# Interface mutations in a minibinder against an LpdD-like protein

## The starting interface

The starting design is a 94-residue minibinder against an LpdD-like chaperone-like domain-containing protein.

Target: MSTKVFEVTKAGYSIKAEVTIIGKDLLIALTGGDTPHIGTITWLGKDASSDTTRFPSHHGRFHKDDVLSEVLLKQINPVLPGTCVITAGVHVNGITKEQITASFEMTEELGKDMAAWLATRDFSTEEPRYEHYHKTYQD

Starting binder: QRLNFYNFEINEESVEELAEHLDEAEEELEDGDYGPDDEDGYDYYFEFYFYVYIAKEMALETKNPELRKRIMDILKKYLEDEEFSDFERKLARQ

Co-folded model of the target and the binder:
């Protein structure tokens, strides 16, 4: 099981992407700012199905960190070897417009670096084997 | 309704969906009457600027000049004049 950490700093704060390879599948955590957390979870299946859950935050609100997960997926989707699960949680106290814009730029850069790293790896031996024992070969 | 930025083509349909998402995101900000220092508005501003980011990326990426013009017309509705002009210069340099 391989784990790699990518980190970019802009506009006075950092965002990290930690990717863990599990067989041919990816588990990714996007975190950053003053209070890194798990605000959202996004998954993308091999059959192109996908969904996002936004967890509750403060005073009945919901986290929307999944916008960063979409930026990351834009970069890595062409090289995804299997299922991908991304958690995202970035919080900067008193965030400015410049810092919000920087979050997308940082996440794009993280995604490019991750995609380049994924492209150097061979996943062909990680395919699961599904065996069925039944007698169906009759004419 | 999600745009799925990571898995779409730039065509007439996706440009129309972008415009709809920007309208919806701006409407949510207006309905909540959030200011820039309002912590309750934090995620709505994040989402709004995400669609602005997507629009800019689509304009940079597409090779279709008619689609690029439509995207720039959409962006002009939401960007300040100086910000829009700065992006026009960036686009012209690529």
């Amino acid at each position: 099981m391989s784990t790699k950490v990518f980190e970019v700093t802009k506009a006075g704060y950092s965002i990290k992407a930690e990717v863990t390879i599990i067989g041919k599948d990816l588990l990714i955590a996007l975190t950053g700012g003053d209070t890194p957390h798990i605000g959202t979870i996004t998954w993308l299946g091999k059959d192109a199905s996908s969904d996002t859950t936004r967890f509750p935050s403060h005073h009945g609100r919901f986290h929307k960190d999944d916008v960063l997960s979409e930026v990351l997926l834009k970069q890595i989707n062409p090289v995804l070897p299997g299922t991908c699960v991304i958690t995202a949680g970035v919080h900067v106290n008193g965030i400015t417009k410049e810092q919000i814009t920087a979050s997308f730029e940082m996440t794009e850069e993280l995604g490019k670096d991750m995609a380049a790293w994924l492209a150097t790896r061979d996943f062909s031996t990680e395919e699961p084997r599904y065996e069925h024992y039944h007698k169906t070969y009759q004419d | 309704q999600r745009l799925n930025f990571y898995n779409f083509e730039i065509n007439e349909e996706s440009v129309e969906e972008l415009a709809e998402h920007l309208d919806e995101a701006e409407e949510e900000l207006e309905d909540g009457d959030y200011g820039p220092d309002d912590e309750d508005g934090y995620d709505y501003y994040f989402e709004f600027y995400f669609y602005v980011y997507i629009a800019k990326e689509m304009a940079l990426e597409t090779k279709n000049p008619e689609l690029r013009k439509r995207i720039m017309d959409i962006l002009k509705k939401y960007l300040e004049d100086e910000e829009f002009s700065d992006f026009e210069r960036k686009l012209a340099r690529q």

All structures are modeled, and the binding effects estimated from them await experimental testing.

The binder's second helix lays Phe46, Tyr49, Phe50 and Tyr53 across a hydrophobic target patch around Val67, Val71, Ile100 and Phe104. Its N-terminal loop rests against target Glu70 and Lys74, while its acidic residues pair with target Arg54, Arg61, Lys64 and Lys97. Each mutant is built on the running best, initially this design.

## The second helix and its surroundings

The variant with Phe46 to Gln and Glu57 to Arg shows essentially unchanged predicted binding. Gln46 retains only target Val67 from the ring's broad hydrophobic footprint, while Arg57 removes a like charge near target Glu108. The effects may offset each other.

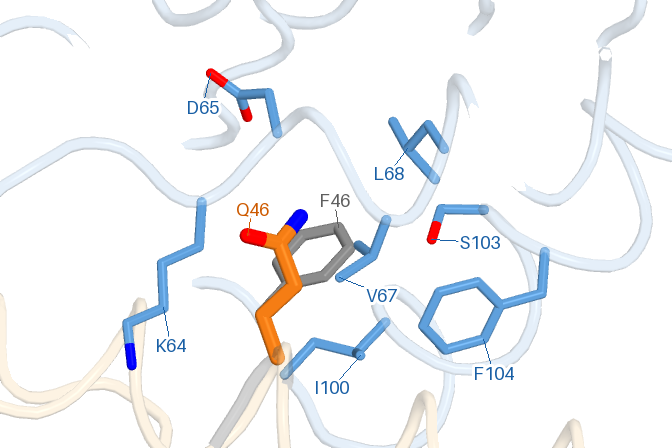
Phe46 to Gln, with the old side chain gray, the new one orange and target residues, including Val67 and Phe104, blue. These views use one predicted model apiece and draw its polar contacts as dashes; the discussion ignores those that don't recur across predictions.

Phe5 to Tyr with Tyr42 to Gln moves predicted binding up. Loop residue Tyr5 keeps its backbone hydrogen bond to target Glu70 but packs less widely. Gln42, like the tyrosine, touches target His91 and Ile95 and hydrogen-bonds to the Val92 backbone. These contacts do not explain the gain. This mutant becomes the running best.

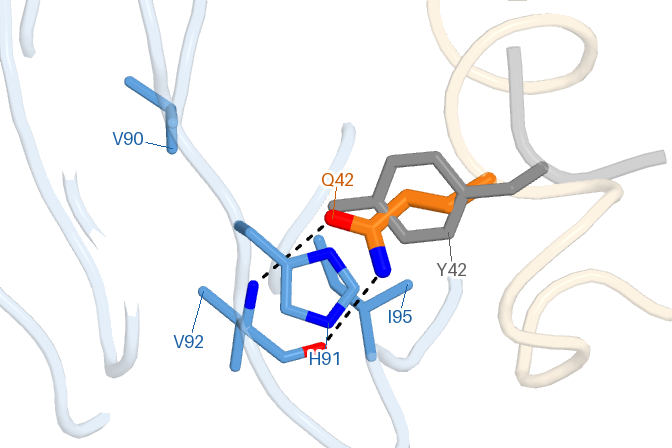
Tyr42 to Gln beside target His91, Val92 and Ile95.

Against the running best, Gln42 to Ser with Tyr53 to Val loses heavily on predicted affinity. Ser42 gives up target His91 and the Val92 backbone bond, and Val53 gives up target Val71 and a hydrogen bond to Glu108. Both side chains are probably too short to reach these partners.

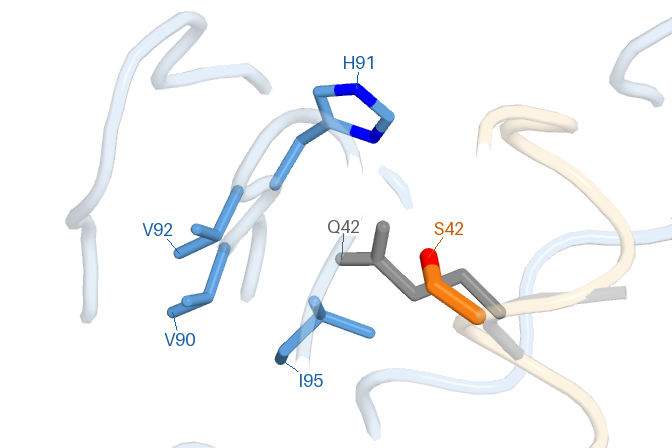
Gln42 to Ser beside target His91, Val92 and Ile95.

Calculations indicate that Asp43 to Phe with Glu47 to Lys disfavors complex formation. Phe43 loses aspartate's hydrogen bond to the target Lys64 backbone, and Lys47 forfeits salt bridges to target Arg54 and Lys64. This basic patch likely prefers acidic partners.

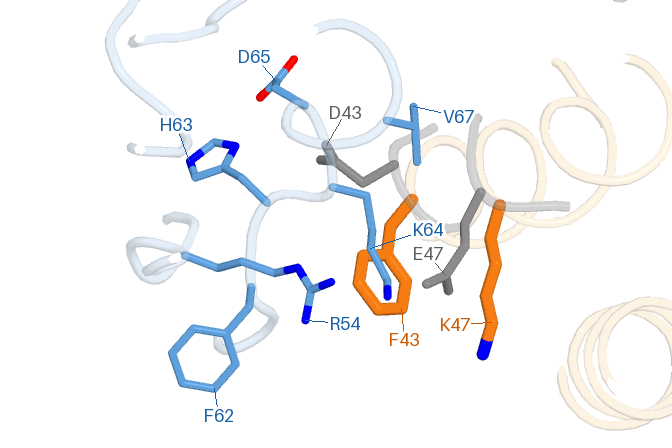
Asp43 to Phe and Glu47 to Lys near target Arg54 and Lys64.

Computationally, the mutant carrying Phe50 to Ile and Glu61 to Leu binds less favorably than the running best. Ile50 keeps target Val67 and Phe104 but no longer reaches Glu70 or Val71. Binder Glu61 only grazes the target beforehand, so the missing ring is the likelier cause.

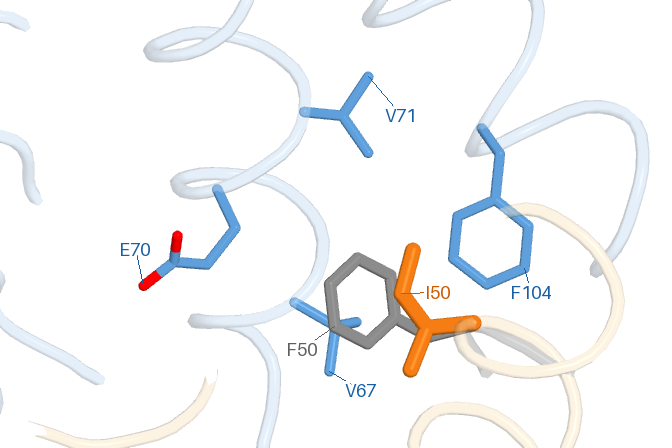
Phe50 to Ile among target Val67, Glu70, Val71 and Phe104.

On this prediction, Gln42 to Tyr with Phe50 to Tyr would make binding much weaker. Tyr50 keeps the phenylalanine's partners, whereas Tyr42 leaves target His91 and shifts its hydrogen bond from the Val92 backbone to that of Val90. This points to position 42, although neither mutation is isolated.

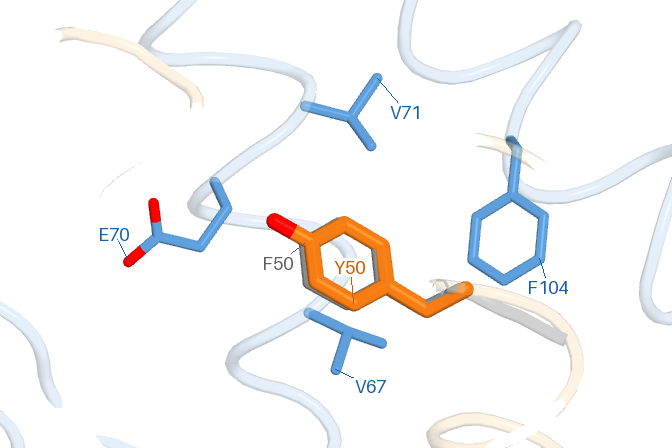
Phe50 to Tyr among target Val67, Glu70, Val71 and Phe104.

## The N-terminus and the hydrophobic patch

The variant with Arg2 to Gln and Tyr44 to Ser shows similar predicted binding. Gln2 trades a salt bridge with target Glu70 for hydrogen bonds to Thr52 and Asp66, possibly balancing the packing that Ser44 loses against target Arg61 and Lys64. Neither mutation is kept.

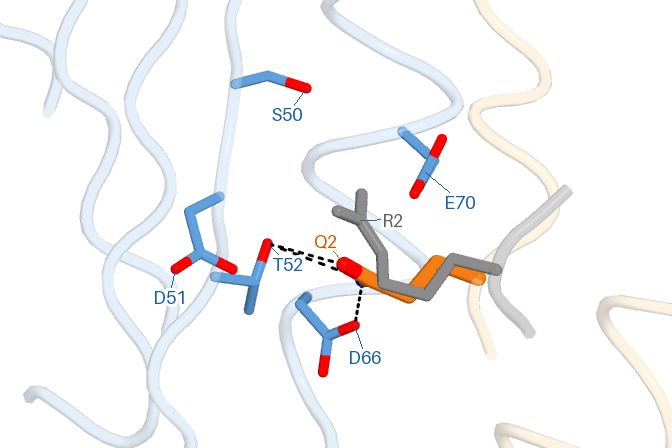
Arg2 to Gln near target Thr52, Asp66 and Glu70.

Arg2 to Tyr with Phe50 to Trp brings predicted binding down. Tyr2 exchanges the target Glu70 salt bridge for a hydrogen bond to Arg54. Trp50 keeps the same neighbors, but binder Tyr5 and Tyr6 lose hydrogen bonds, suggesting a loosened N-terminal loop.

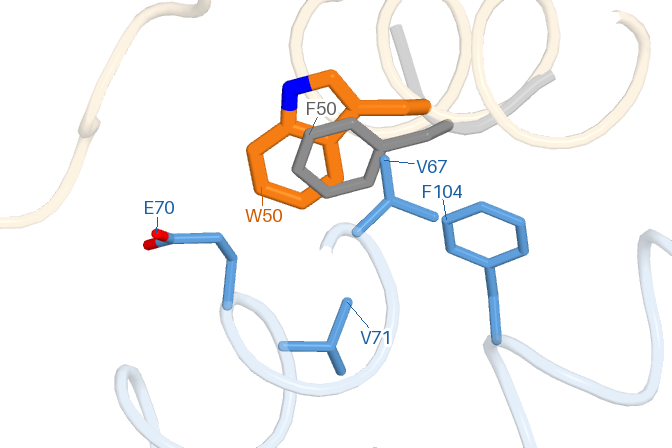
Phe50 to Trp among target Val67, Glu70, Val71 and Phe104.

Against the running best, Tyr34 to Leu with Phe46 to Leu wins on predicted affinity. Loop residue 34 largely releases target Arg61, while position 46 shifts from target Ile95, Ile100 and Ser103 to Val67, Leu68 and Phe104. Binder Glu39, Asp40 and Gln42 form new hydrogen bonds, so the smaller side chains may let this region settle better. Both mutations are carried forward.

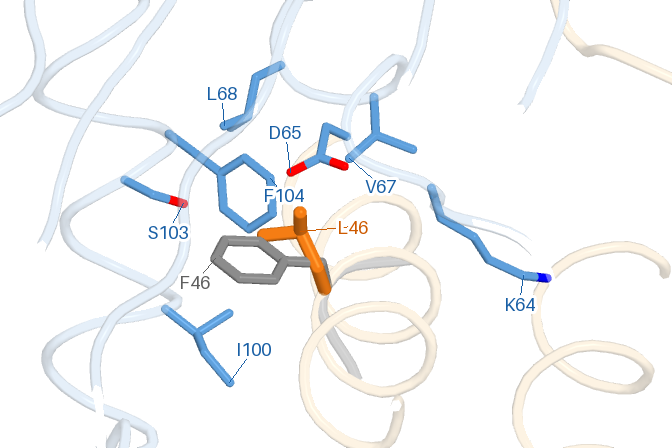
Phe46 to Leu among target Val67, Leu68, Ile100 and Phe104.

Calculations indicate that Leu46 to Phe with Glu47 to Tyr works against complex formation. Phe46 returns to its earlier partners, and Tyr47 touches target Lys64 but cannot form the salt bridges to it and Arg54. Losing the acid again plausibly contributes.

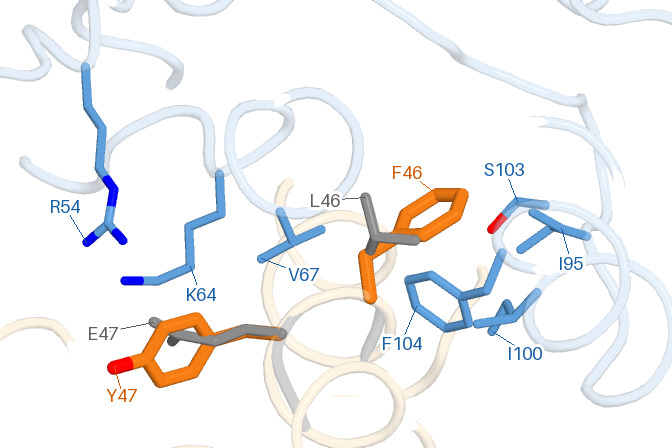
Leu46 to Phe and Glu47 to Tyr near target Arg54, Lys64 and Ile100.

## The loops and the polar rim

Computationally, the mutant carrying Asp37 to Gly and Glu83 to Asp binds comparably to the running best. Asp37 has only marginal contact to lose, and Asp83, on the binder's fourth helix, preserves the salt bridge to target Lys97.

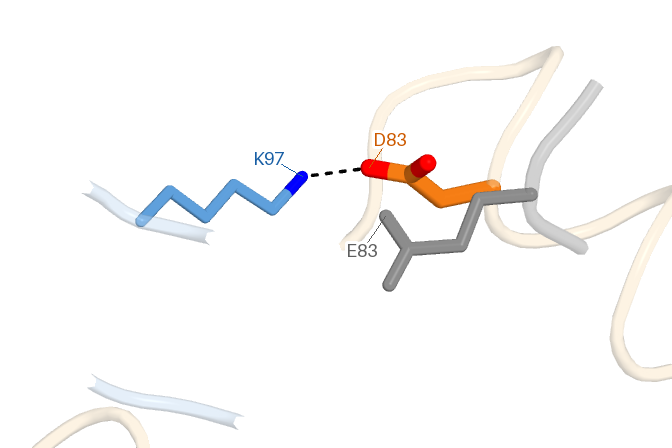
Glu83 to Asp beside target Lys97.

On this prediction, Asn4 to Arg with Tyr6 to His would leave binding about the same. Arg4 gains a salt bridge to target Asp51 as binder Arg2 loses its bridge to target Glu70. His6 sheds contacts with target Leu44, Ser50 and Lys74 but hydrogen-bonds to Glu70 and Asn77, an apparently even exchange.

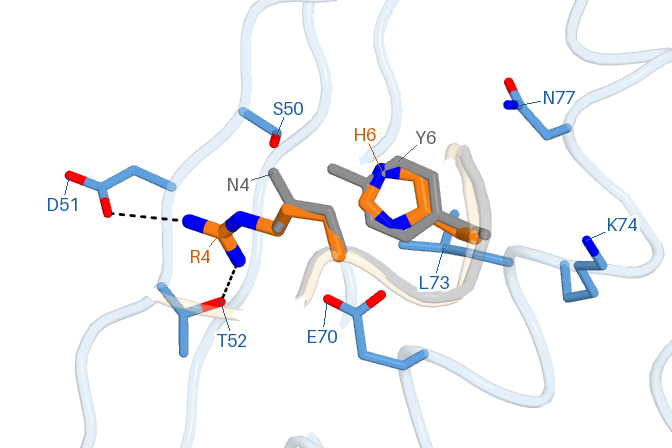
Asn4 to Arg and Tyr6 to His near target Asp51, Glu70 and Asn77.

The variant with Tyr6 to His and Asp40 to Glu shows little change in predicted binding. His6 hydrogen-bonds to target Glu70 instead of Ser50, and Glu40 keeps the salt bridge to target Arg61, which seems to accept either acid.

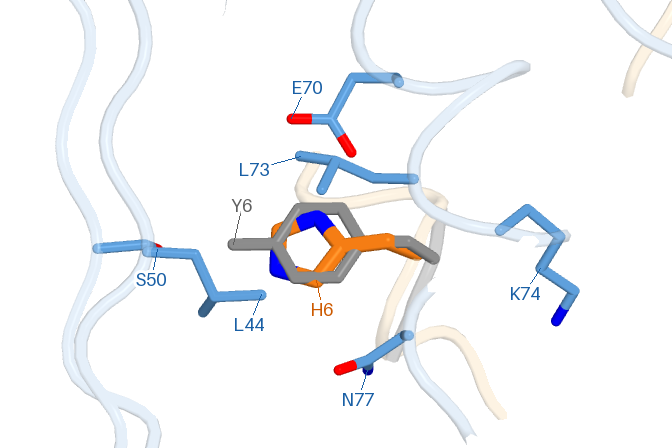
Tyr6 to His near target Leu44, Ser50, Glu70 and Leu73.

## Position 5 and the helix face

Tyr5 to Gln with Leu46 to Ile lowers predicted binding. Gln5 loses the backbone hydrogen bond to target Glu70 and the packing against Lys74. Ile46 keeps leucine's partners and adds target Ile100, so the loop may be responsible, although isoleucine also suits helices less well.

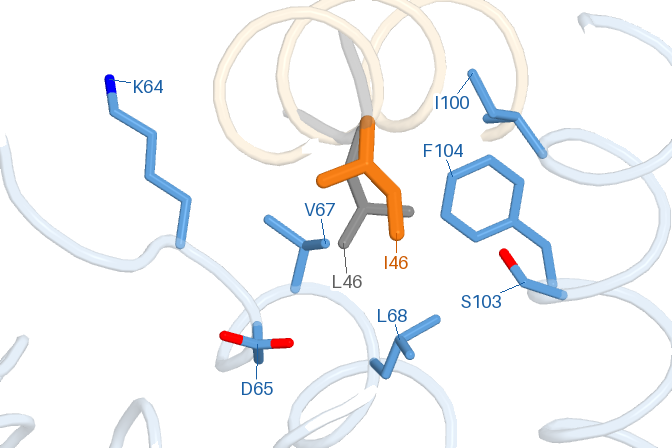
Leu46 to Ile among target Val67, Leu68, Ile100 and Phe104.

Against the running best, Tyr5 to Trp with Tyr49 to Gln ties on predicted affinity. Trp5 loses packing but holds the backbone bond to target Glu70. Gln49 leaves target Lys97 yet still lies against Ile100 and Phe104, which may suffice.

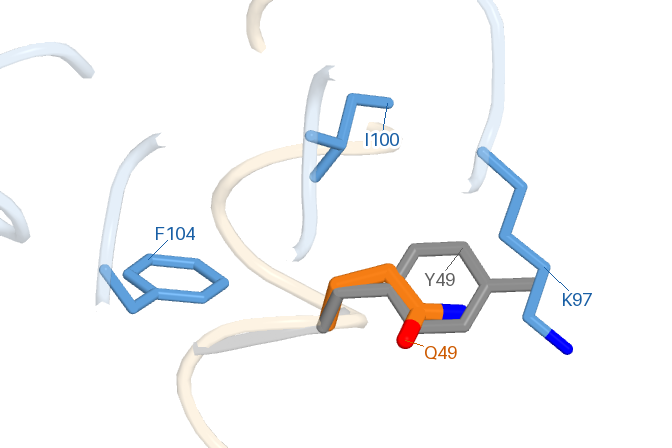
Tyr49 to Gln beside target Lys97, Ile100 and Phe104.

Calculations indicate that Tyr5 to Trp with Phe50 to Tyr is roughly neutral toward complex formation. Trp5 retains the backbone bond, Tyr50 keeps the ring's contacts, and binder Glu61 gains a salt bridge to target Lys74. This tolerance of Tyr50 further implicates Gln42 to Tyr in the earlier large loss.

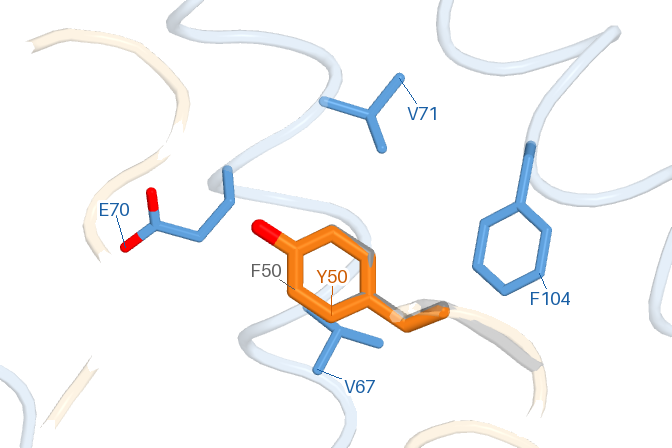
Phe50 to Tyr among target Val67, Glu70, Val71 and Phe104.

## The complete interface

The overall best design carries Phe5 to Tyr, Tyr34 to Leu, Tyr42 to Gln and Phe46 to Leu. It is predicted to bind far better than the start, with a confidently modeled interface.

Final binder: QRLNYYNFEINEESVEELAEHLDEAEEELEDGDLGPDDEDGQDYYLEFYFYVYIAKEMALETKNPELRKRIMDILKKYLEDEEFSDFERKLARQ

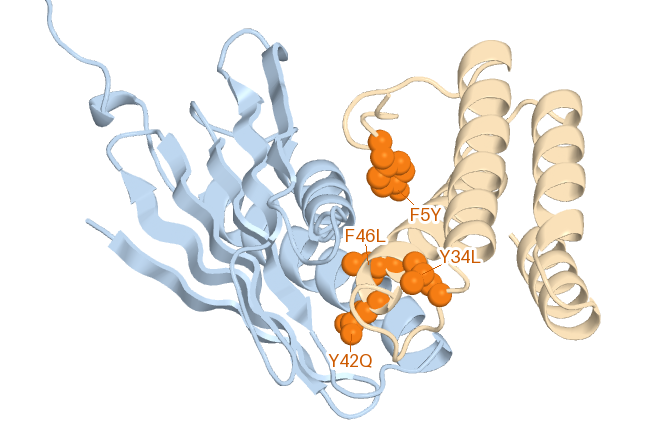
The final complex, with the target pale blue, the binder pale orange and the mutated side chains as orange spheres.

The predictions favor a binder helix that covers the target's hydrophobic patch with leucine at 46, phenylalanine or possibly tyrosine at 50, and tyrosine at 53. Beside it, they favor glutamine at 42, reaching target His91 and the Val92 backbone, and acids at 40, 43 and 47 facing target Arg54, Arg61 and Lys64. An aromatic residue at binder position 5 appears to help hold the loop against target Glu70, while binder positions 6, 37, 44 and 49 look more permissive and 83 accepts either acid.

Because the mutations come in pairs, these preferences are inferences. Within that limit, the predictions argue against removing the acid at 47, shortening 42 and 53 together, restoring tyrosine at 42, or placing isoleucine or tryptophan at 50.